Designing an antibody Fv against a KhpB N-terminal domain

The surface this binder covers spans helices, strands and loops, mixing charged side chains with hydrophobic patches and exposed backbone. It belongs to an RNA-binding protein KhpB N-terminal domain-containing protein from unclassified Candidatus Omnitrophota, and the sequence may be just one domain. All structures and binding effects here are computed, and none has been measured.

Target sequence: MEDSKNNCPQSGKLTSVETEGKTPQEAIKKALSTLGVARREVEVKILSEEEKGLFGMEGARPAKVRVTLRKNKKA

Starting Fv: VH: EVQLQESGPSLVKPSQTLSLTCSVTGDSKTGVGWNWIRKFPGNKLEYMGYITQRGHTFYNPSLKSRISITRDTSKNQYYLQLNSVTTEDTATYYCAREDFIIDKTYWGQGTTLTVSS VL: DVLMTQTPLSLPVSLGDQASISCRSSQSLLDDTGDNRLEWYLQKPGQSPKLLIYKASNRSSGVPDRFSGSGSGTDFTLKISRVEAEDLGVYYCFQAKTRLSTFGAGTKLELK

Computed backbone of the complex, before any changes:
Amino acid sequence: MEDSKNNCPQSGKLTSVETEGKTPQEAIKKALSTLGVARREVEVKILSEEEKGLFGMEGARPAKVRVTLRKNKKA
Amino acid sequence: EVQLQESGPSLVKPSQTLSLTCSVTGDSKTGVGWNWIRKFPGNKLEYMGYITQRGHTFYNPSLKSRISITRDTSKNQYYLQLNSVTTEDTATYYCAREDFIIDKTYWGQGTTLTVSS
Amino acid sequence: DVLMTQTPLSLPVSLGDQASISCRSSQSLLDDTGDNRLEWYLQKPGQSPKLLIYKASNRSSGVPDRFSGSGSGTDFTLKISRVEAEDLGVYYCFQAKTRLSTFGAGTKLELK
């Protein structure tokens, strides 16, 4: 009867965040820091990848991701 | 540089509660998860559970009726409590701090607990 | 639960040998961004585990290039191109994909 032992606080109210970074990995790191959770607690959707090809200079398009807390669902 | 140190008793009697402390120093506030792992005699490693910066906990189902992981963020300390221990809980206990930069997981030196009458 | 099966469990070597350790997972370790959430650790006697390889193939800082990781999905390999005395100890694979992270049983690398 200890199923509630793995708690799931909803404080902070954020369950999803969109972040940008030089790479998708950097964007994900920012999101995890913002949400305060481990990688295995979230789903990640890459919204756009970084773009440095055309000009190769500062001002290249950053990567953008959406990071969402997993809900506790059946396997 | 982040450093972790486990502390607590080295000997506990069966049926008692084990309480361990992980003290974290040098933290740059980039941690996202604090984990407890133990190594049994014979070198088997078992993942016990974690607490995140947000306060989410997860416990290994094999331990869930006996384990609690808590924290005091003002002291930068993380606590493991394991109830109703038996000789099968004799192990070296480690805390490990997970960074949002995945490749920087920091481990404590470990503390050995013997459960014996 | 994700079962991690390491082979061999004991690997006797001579210094200078190449060593190869296999790890199989009962589920794919690819995450939703295409990274394999597989790590390799070495634990020497009297020390805590040290990270060698993360995301299946990336060497952690300070790890010599004689260590290499490969594989994807469910099959992973750690290779040591020339074993040195400092490489002796127990090697563990570890999956970090699921909330219940799991270790392989370990492979003891030891002298013949």
């Amino acid at each position: 009867m200890e199923d509630s032992k793995n708690n799931c606080p909803q404080s902070g109210k954020l369950t999803s965040v969109e972040t940008e970074g030089k790479t998708p990995q950097e964007a994900i790191k920012k999101a995890l820091s913002t949400l305060g959770v481990a990688r295995r607690e979230v789903e990640v959707k890459i919204l756009s990848e970084e773009e440095k090809g055309l000009f190769g200079m500062e001002g290249a398009r950053p990567a953008k991701v959406r990071v969402t807390l997993r809900k506790n669902k059946k396997a | 540089e982040v450093q972790l140190q486990e502390s607590g008793p080295s000997l506990v009697k069966p049926s008692q509660t084990l309480s361990l402390t992980c003290s974290v120093t040098g933290d740059s506030k980039t941690g996202v998860g604090w984990n407890w792992i133990r190594k049994f005699p014979g070198n088997k490693l078992e993942y016990m559970g974690y607490i995140t910066q947000r306060g989410h906990t997860f416990y290994n189902p094999s331990l869930k009726s006996r384990i609690s992981i808590t924290r005091d963020t003002s002291k930068n300390q993380y606590y493991l409590q394991l109830n109703s221990v038996t000789t099968e809980d004799t192990a070296t206990y480690y805390c490990a701090r997970e960074d949002f930069i995945i490749d920087k997981t920091y481990w404590g030196q470990g503390t050995t607990l013997t459960v014996s009458s | 639960d994700v079962l991690m099966t390491q082979t061999p469990l004991s690997l006797p070597v001579s210094l200078g040998d190449q060593a190869s350790i296999s790890c199989r997972s009962s589920q794919s370790l690819l995450d939703d961004t295409g990274d394999n959430r597989l790590e390799w650790y070495l634990q020497k006697p009297g020390q805590s585990p040290k990270l060698l390889i993360y995301k299946a193939s990336n060497r952690s800082s300070g790890v010599p290039d004689r260590f290499s990781g490969s594989g994807s999905g469910t099959d992973f390999t750690l290779k040591i191109s020339r074993v040195e005395a400092e490489d002796l100890g127990v090697y563990y694979c570890f999956q970090a994909k699921t909330r219940l992270s799991t270790f392989g049983a370990g492979t003891k690398l030891e002298l013949k």

Numbering runs sequentially along each chain. Binder residues are marked heavy or light, and other residues are the target's. Each round tries swaps on the working design, the best one so far.

1. Heavy T52, in CDR-H2, hydrogen-bonds to the backbone of G36 and rests against V37. Does heavy T52N damage binding? It doesn't; predicted binding improves. The asparagine keeps V37 and trades the G36 bond for one to E41, while heavy D103 gains a salt bridge with K29. The longer amide side chain probably suits the acidic E41. The swap enters the working design.

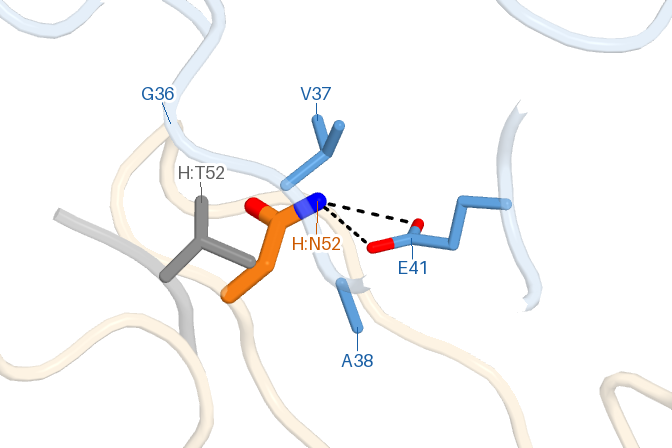
Heavy T52N near G36, V37, A38 and E41, with the old side chain gray, the new one orange and the target's residues blue. Dashes in these pictures mark polar contacts in a single prediction; the discussion ignores those that don't recur across predictions.

2. Heavy F58, in CDR-H2, has no steady contact, while heavy F100, in CDR-H3, lies against S33. Does binding get worse or better with heavy F58Y and F100Y? Neither, by prediction. Heavy Y58 finds no partner, and heavy Y100 spreads across K29, L32 and S33. Light R99 reaches N72, but heavy N52 loses V37 and heavy D103 loses K29, so gains and losses may cancel. Neither swap is kept.

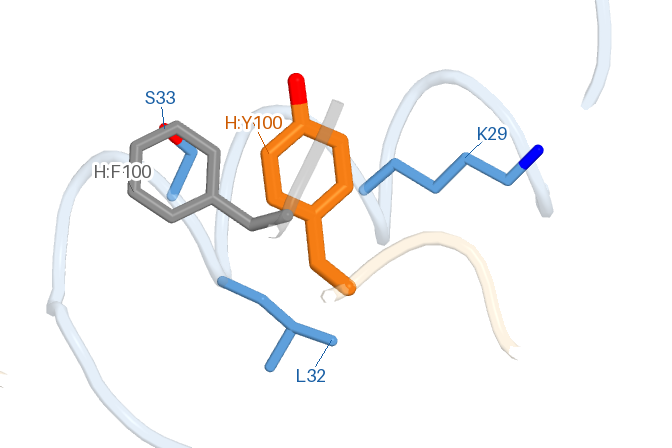
Heavy F100Y beside K29, L32 and S33.

3. Heavy V32, in CDR-H1, touches V37, and light R37, in CDR-L1, lies against the like-charged R39. Is binding preserved with heavy V32Q and light R37W? Yes, essentially, in the model. Each replacement keeps its partner, and light T33 shifts from V44 to I28. Removing the like charge brings no evident benefit in this pairing, and the working design stands.

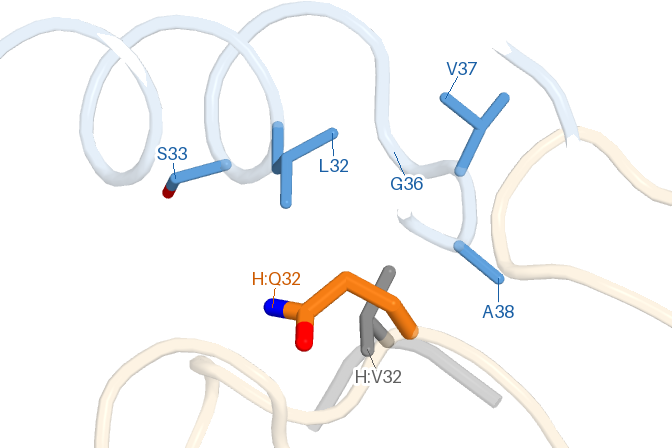
Heavy V32Q with L32, S33, G36, V37 and A38.

4. In CDR-L1, light T33 meets V44 and I46, and light D35 only grazes Q25. Do light T33I and D35E harm binding? They don't; computed binding improves. Isoleucine adds I28 to V44 and I46, bringing a nonpolar side chain to a hydrophobic patch between helix and strand. Glutamate, one carbon longer than aspartate, hydrogen-bonds to Q25. Either could account for the gain, and both are carried forward.

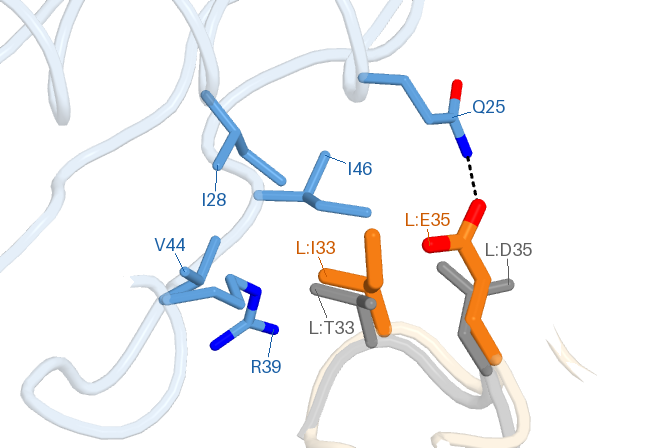
Light T33I and D35E among Q25, I28, R39, V44 and I46.

5. Light R37 still sits against R39. Is binding worse or better with light R37W alone? Worse, the prediction says. Tryptophan keeps the R39 contact and some neighbors find new ones, but light I33 loses V44, heavy N52 loses V37 and heavy F100 loses S33. The bulky ring may unsettle the fit, although round 3 tolerates it in a different setting. The arginine stays.

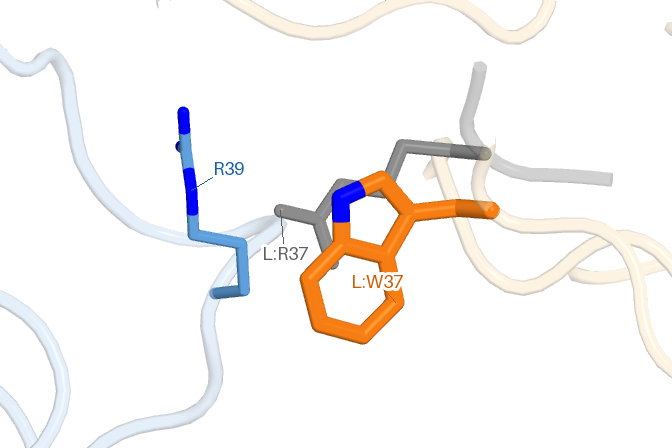
Light R37W next to R39.

6. Heavy F100 now rests on L32 and S33. Does binding hold up with heavy F100Y alone? Yes, it is predicted to be about the same. Tyrosine hydrogen-bonds to S33 and touches K29 in place of L32, while heavy N52 loses V37. This looks like an even exchange, and the swap is not adopted.

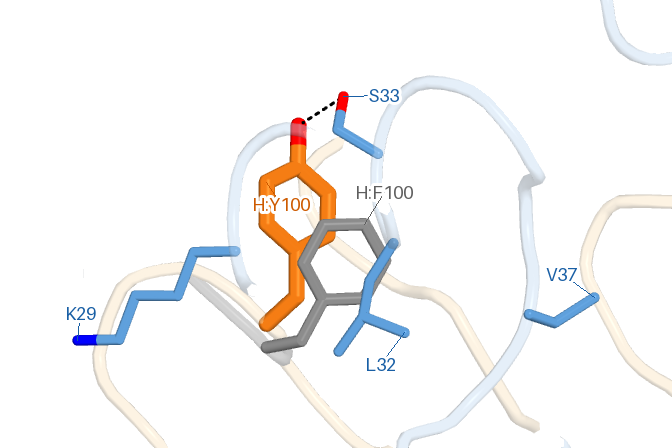
Heavy F100Y with K29, L32, S33 and V37.

7. Light R37 leans on R39, and light A96, in CDR-L3, just brushes R40. Do light R37N and A96L damage binding? They don't; modelled binding is stable. Asparagine makes only faint contact with R39, and leucine engages R40 no more than alanine does. Light D31 closes against R39, perhaps compensating, while heavy Y50 slips off R40. Both swaps are set aside.

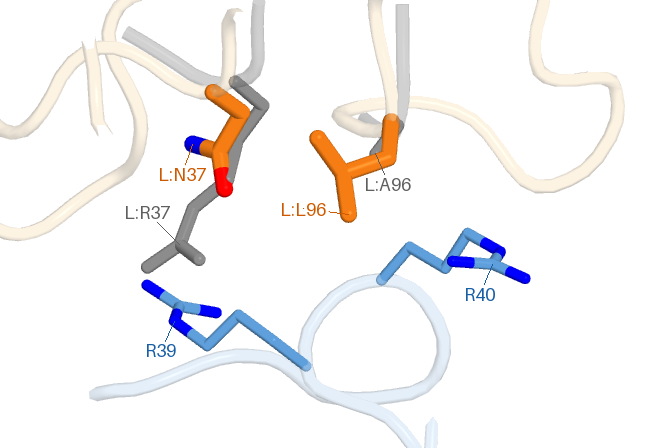
Light R37N and A96L near R39 and R40.

8. Heavy Y50, in CDR-H2, lies against R40 and E41 and hydrogen-bonds to E41. Light R99, in CDR-L3, skims those residues and K71 to K73. Which way does binding go with heavy Y50R and light R99K? It is predicted to worsen. Heavy R50 forms a salt bridge with E41 but puts a positive charge beside R40, and light K99 bonds to the K71 backbone. Repulsion from R40 is a plausible cause, though the swaps are not separated. Both are dropped.

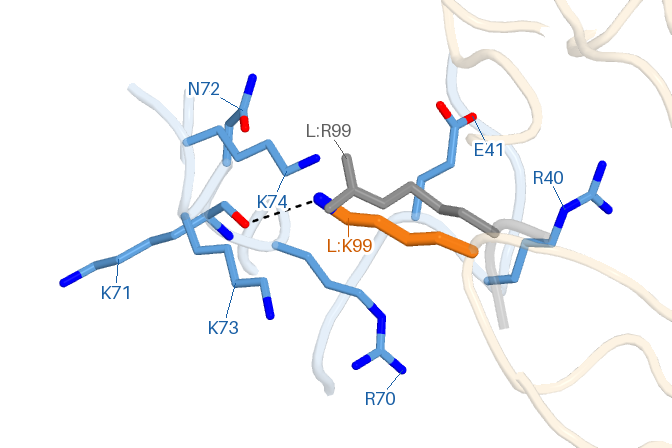
Light R99K with R40, E41 and the stretch from R70 to K74.

9. Light I33 covers I28, V44 and I46, and light R37 adjoins R39. Is binding preserved with light I33L and R37T? No, predicted binding falls sharply. Leucine picks up Q25 but leaves V44, and threonine has no steady contact. Light I33 also loses V44 in round 5, hinting that this contact matters, but these shifts do not fully explain so large a fall. The working design is unchanged.

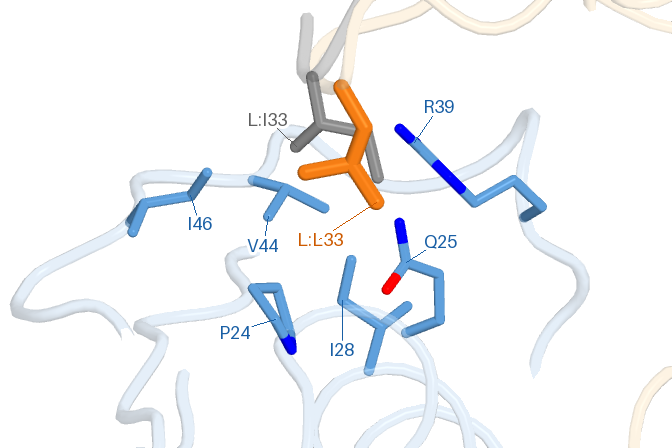
Light I33L among P24, Q25, I28, R39, V44 and I46.

10. Heavy V32 touches V37 and A38, and heavy F100 touches L32 and S33. Light D31 forms a salt bridge with R39, which light R37 also contacts. Do heavy V32F and F100Y with light D31R and R37K hurt binding? They do; predicted binding suffers badly. The model cannot place this variant reliably, so its contacts are unknown. Reversing the charge that faces R39 is a natural suspect, as is the bulk of heavy F32, whereas heavy F100Y alone is neutral in round 6. None is kept.

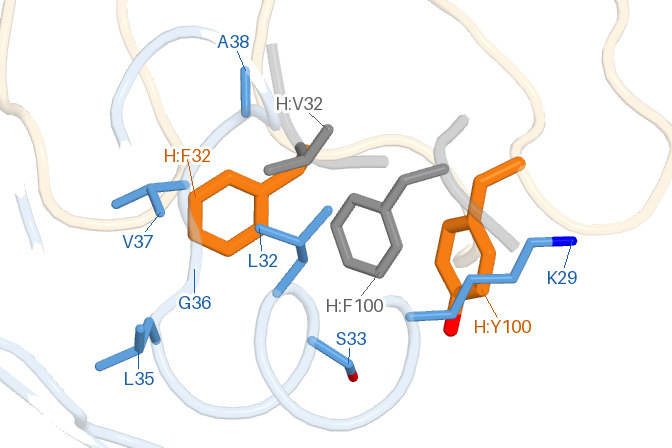
Heavy V32F and F100Y, laid onto the earlier design's pose, with K29, L32, S33 and L35 to A38.

11. Heavy F58 grazes A75, and heavy F100 lies on L32 and S33. Is binding worse or better with heavy F58Y and F100E? Most likely neither, as computed. Heavy Y58 again has no steady partner. The glutamate keeps L32 and hydrogen-bonds to the R39 backbone, suggesting that this position can do without a ring. The working design stays as it is.

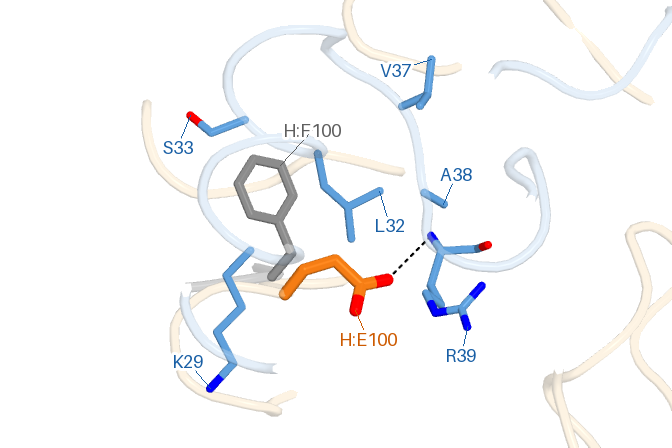
Heavy F100E with K29, L32, S33, V37, A38 and R39.

12. Heavy V32 meets V37 and A38, heavy G33 has no steady contact, heavy F100 meets L32 and S33, and light R99 skims R40, E41 and K71 to K73. Is binding preserved with heavy V32I, G33A and F100Y plus light R99Y? Preserved and improved, by prediction. Heavy I32 extends to G36, heavy A33 brushes A38 and R40, and heavy Y100 hydrogen-bonds to S33. Light Y99 settles against E41, R70 and K73, where a neutral ring plausibly suits the basic neighbors better than arginine. No single swap can claim the gain, and all four join the working design.

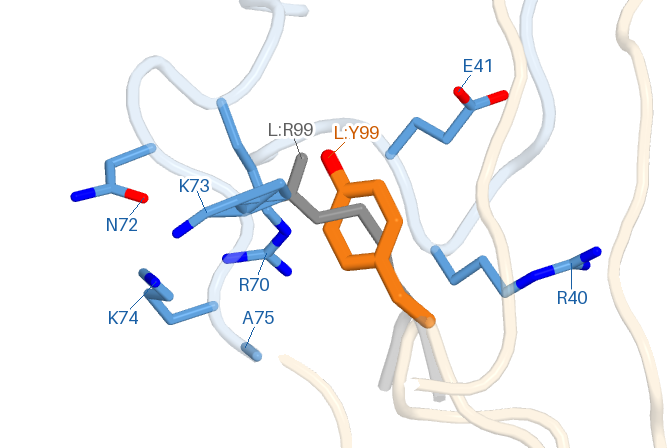
Light R99Y with R40, E41, R70 and N72 to A75.

13. Heavy Y100 hydrogen-bonds to S33. Light D32, in CDR-L1, forms a salt bridge with R39, touches V44 and bonds to its backbone. Do heavy Y100D and light D32T damage binding? They do; modelled binding suffers. The short aspartate only skims K29, L32 and R39. Threonine retains the V44 backbone bond but loses the salt bridge and the packing. Either loss could be responsible, and neither swap is taken.

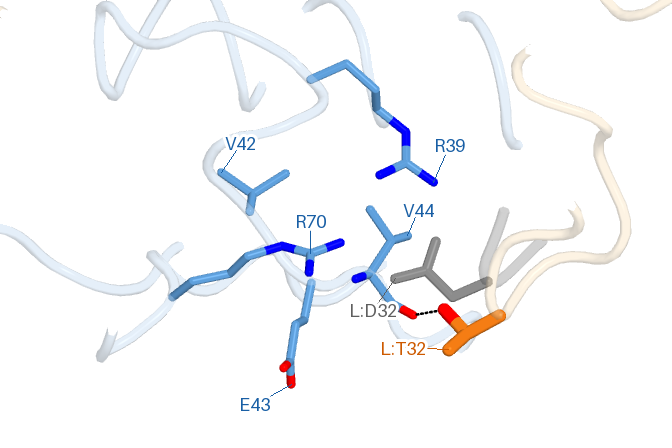
Light D32T with R39, V42, E43, V44 and R70.

14. Heavy Y50 holds R40 and E41, and heavy R54, in CDR-H2, bonds to the backbones of L14, L35 and G36. Light D32 engages R39 and V44, and light Y99 meets E41, R70 and K73. Is binding worse or better with heavy Y50V and R54H plus light D32Y and Y99R? Far worse, according to the prediction. No trustworthy binding arrangement emerges. Removing an acid from R39 and both rings from E41 may be too much at once, but blame cannot be assigned. All are discarded.

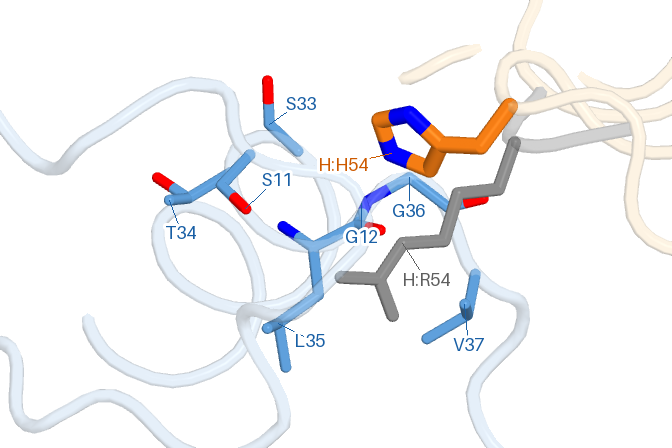
Heavy R54H, laid onto the earlier design's pose, with S11, G12 and S33 to V37.

15. Besides its backbone partners L14, L35 and G36, heavy R54 rests against G36 and V37. Does binding survive heavy R54I? Yes, it is essentially preserved in the model. Isoleucine loses the L14 and L35 bonds but keeps the packing and the backbone-to-backbone bond with G36. The position seems to work mainly through its main chain and close fit. Without a gain, the arginine stays.

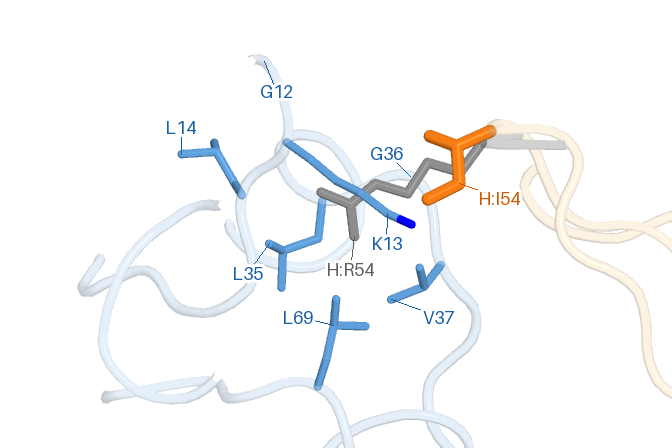
Heavy R54I with G12, K13, L14, L35, G36, V37 and L69.

16. Heavy Y50 spans R40 and E41, and light D31 pairs with R39. Do heavy Y50M and light D31L weaken binding? They do, by prediction. Methionine touches only E41, without a hydrogen bond, and leucine hardly reaches R39. Light D32 also loses its hold on R39 and V44. A new salt bridge from light E35 to R39 and new bonds to R40 and R70 apparently fail to compensate. Neither swap is kept.

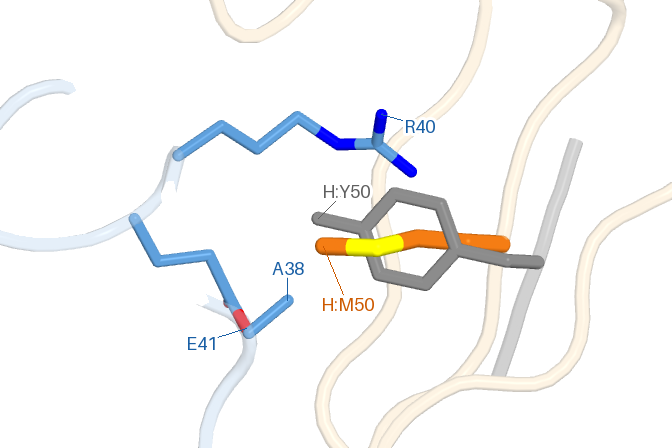
Heavy Y50M beside A38, R40 and E41.

17. Light D31 forms its salt bridge with R39. Does binding get worse or better with light D31W alone? Worse, as modelled. Tryptophan bonds to the V42 backbone and lies against E43 and R70, and light K97 gains a backbone bond to R70. The lost salt bridge probably outweighs these additions, which fits the declines in rounds 10 and 16. The aspartate stays.

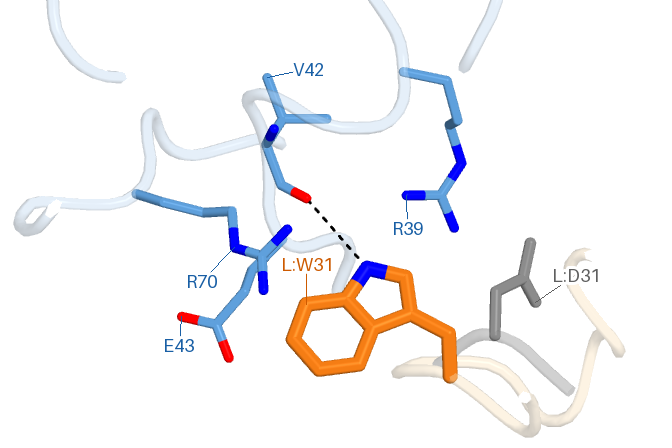
Light D31W with R39, V42, E43 and R70.

The best design overall comes from round 12 and carries heavy V32I, G33A, T52N and F100Y with light T33I, D35E and R99Y. It is predicted to bind far better than the start, and its interface is modelled with confidence.

Final Fv: VH: EVQLQESGPSLVKPSQTLSLTCSVTGDSKTGIAWNWIRKFPGNKLEYMGYINQRGHTFYNPSLKSRISITRDTSKNQYYLQLNSVTTEDTATYYCAREDYIIDKTYWGQGTTLTVSS VL: DVLMTQTPLSLPVSLGDQASISCRSSQSLLDDIGENRLEWYLQKPGQSPKLLIYKASNRSSGVPDRFSGSGSGTDFTLKISRVEAEDLGVYYCFQAKTYLSTFGAGTKLELK

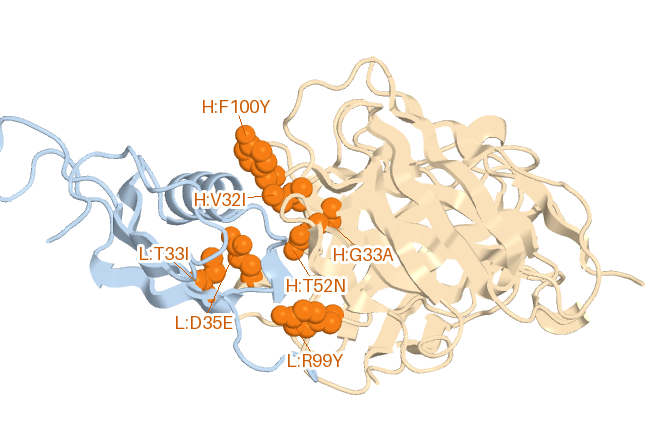
The whole final complex, with the target pale blue, the binder pale orange and side chains that differ from the start as orange spheres.

What does this target want from a binder? The predictions favor acids at light D31 and D32 facing R39, with the clearest evidence at light D31. R40 is held by heavy E98, N35 and Y47, none of which is varied here. E41 suits neutral hydrogen-bonding partners, heavy Y50 and N52. The best design also sets isoleucines against I28, V44 and I46 (light I33) and G36 to A38 (heavy I32), a glutamate against Q25 (light E35), and a ring against R70 and K73 (light Y99), though these all arrive in combinations.

Heavy positions 54, 58 and 100 appear more forgiving. The predictions argue against removing the acids near R39 or replacing heavy Y50, since every variant that does so fares worse. They also counsel caution with leucine at light 33 and tryptophan or threonine at light 37, where the arginine's like charge beside R39 looks like a flaw but no tested replacement improves modelled binding.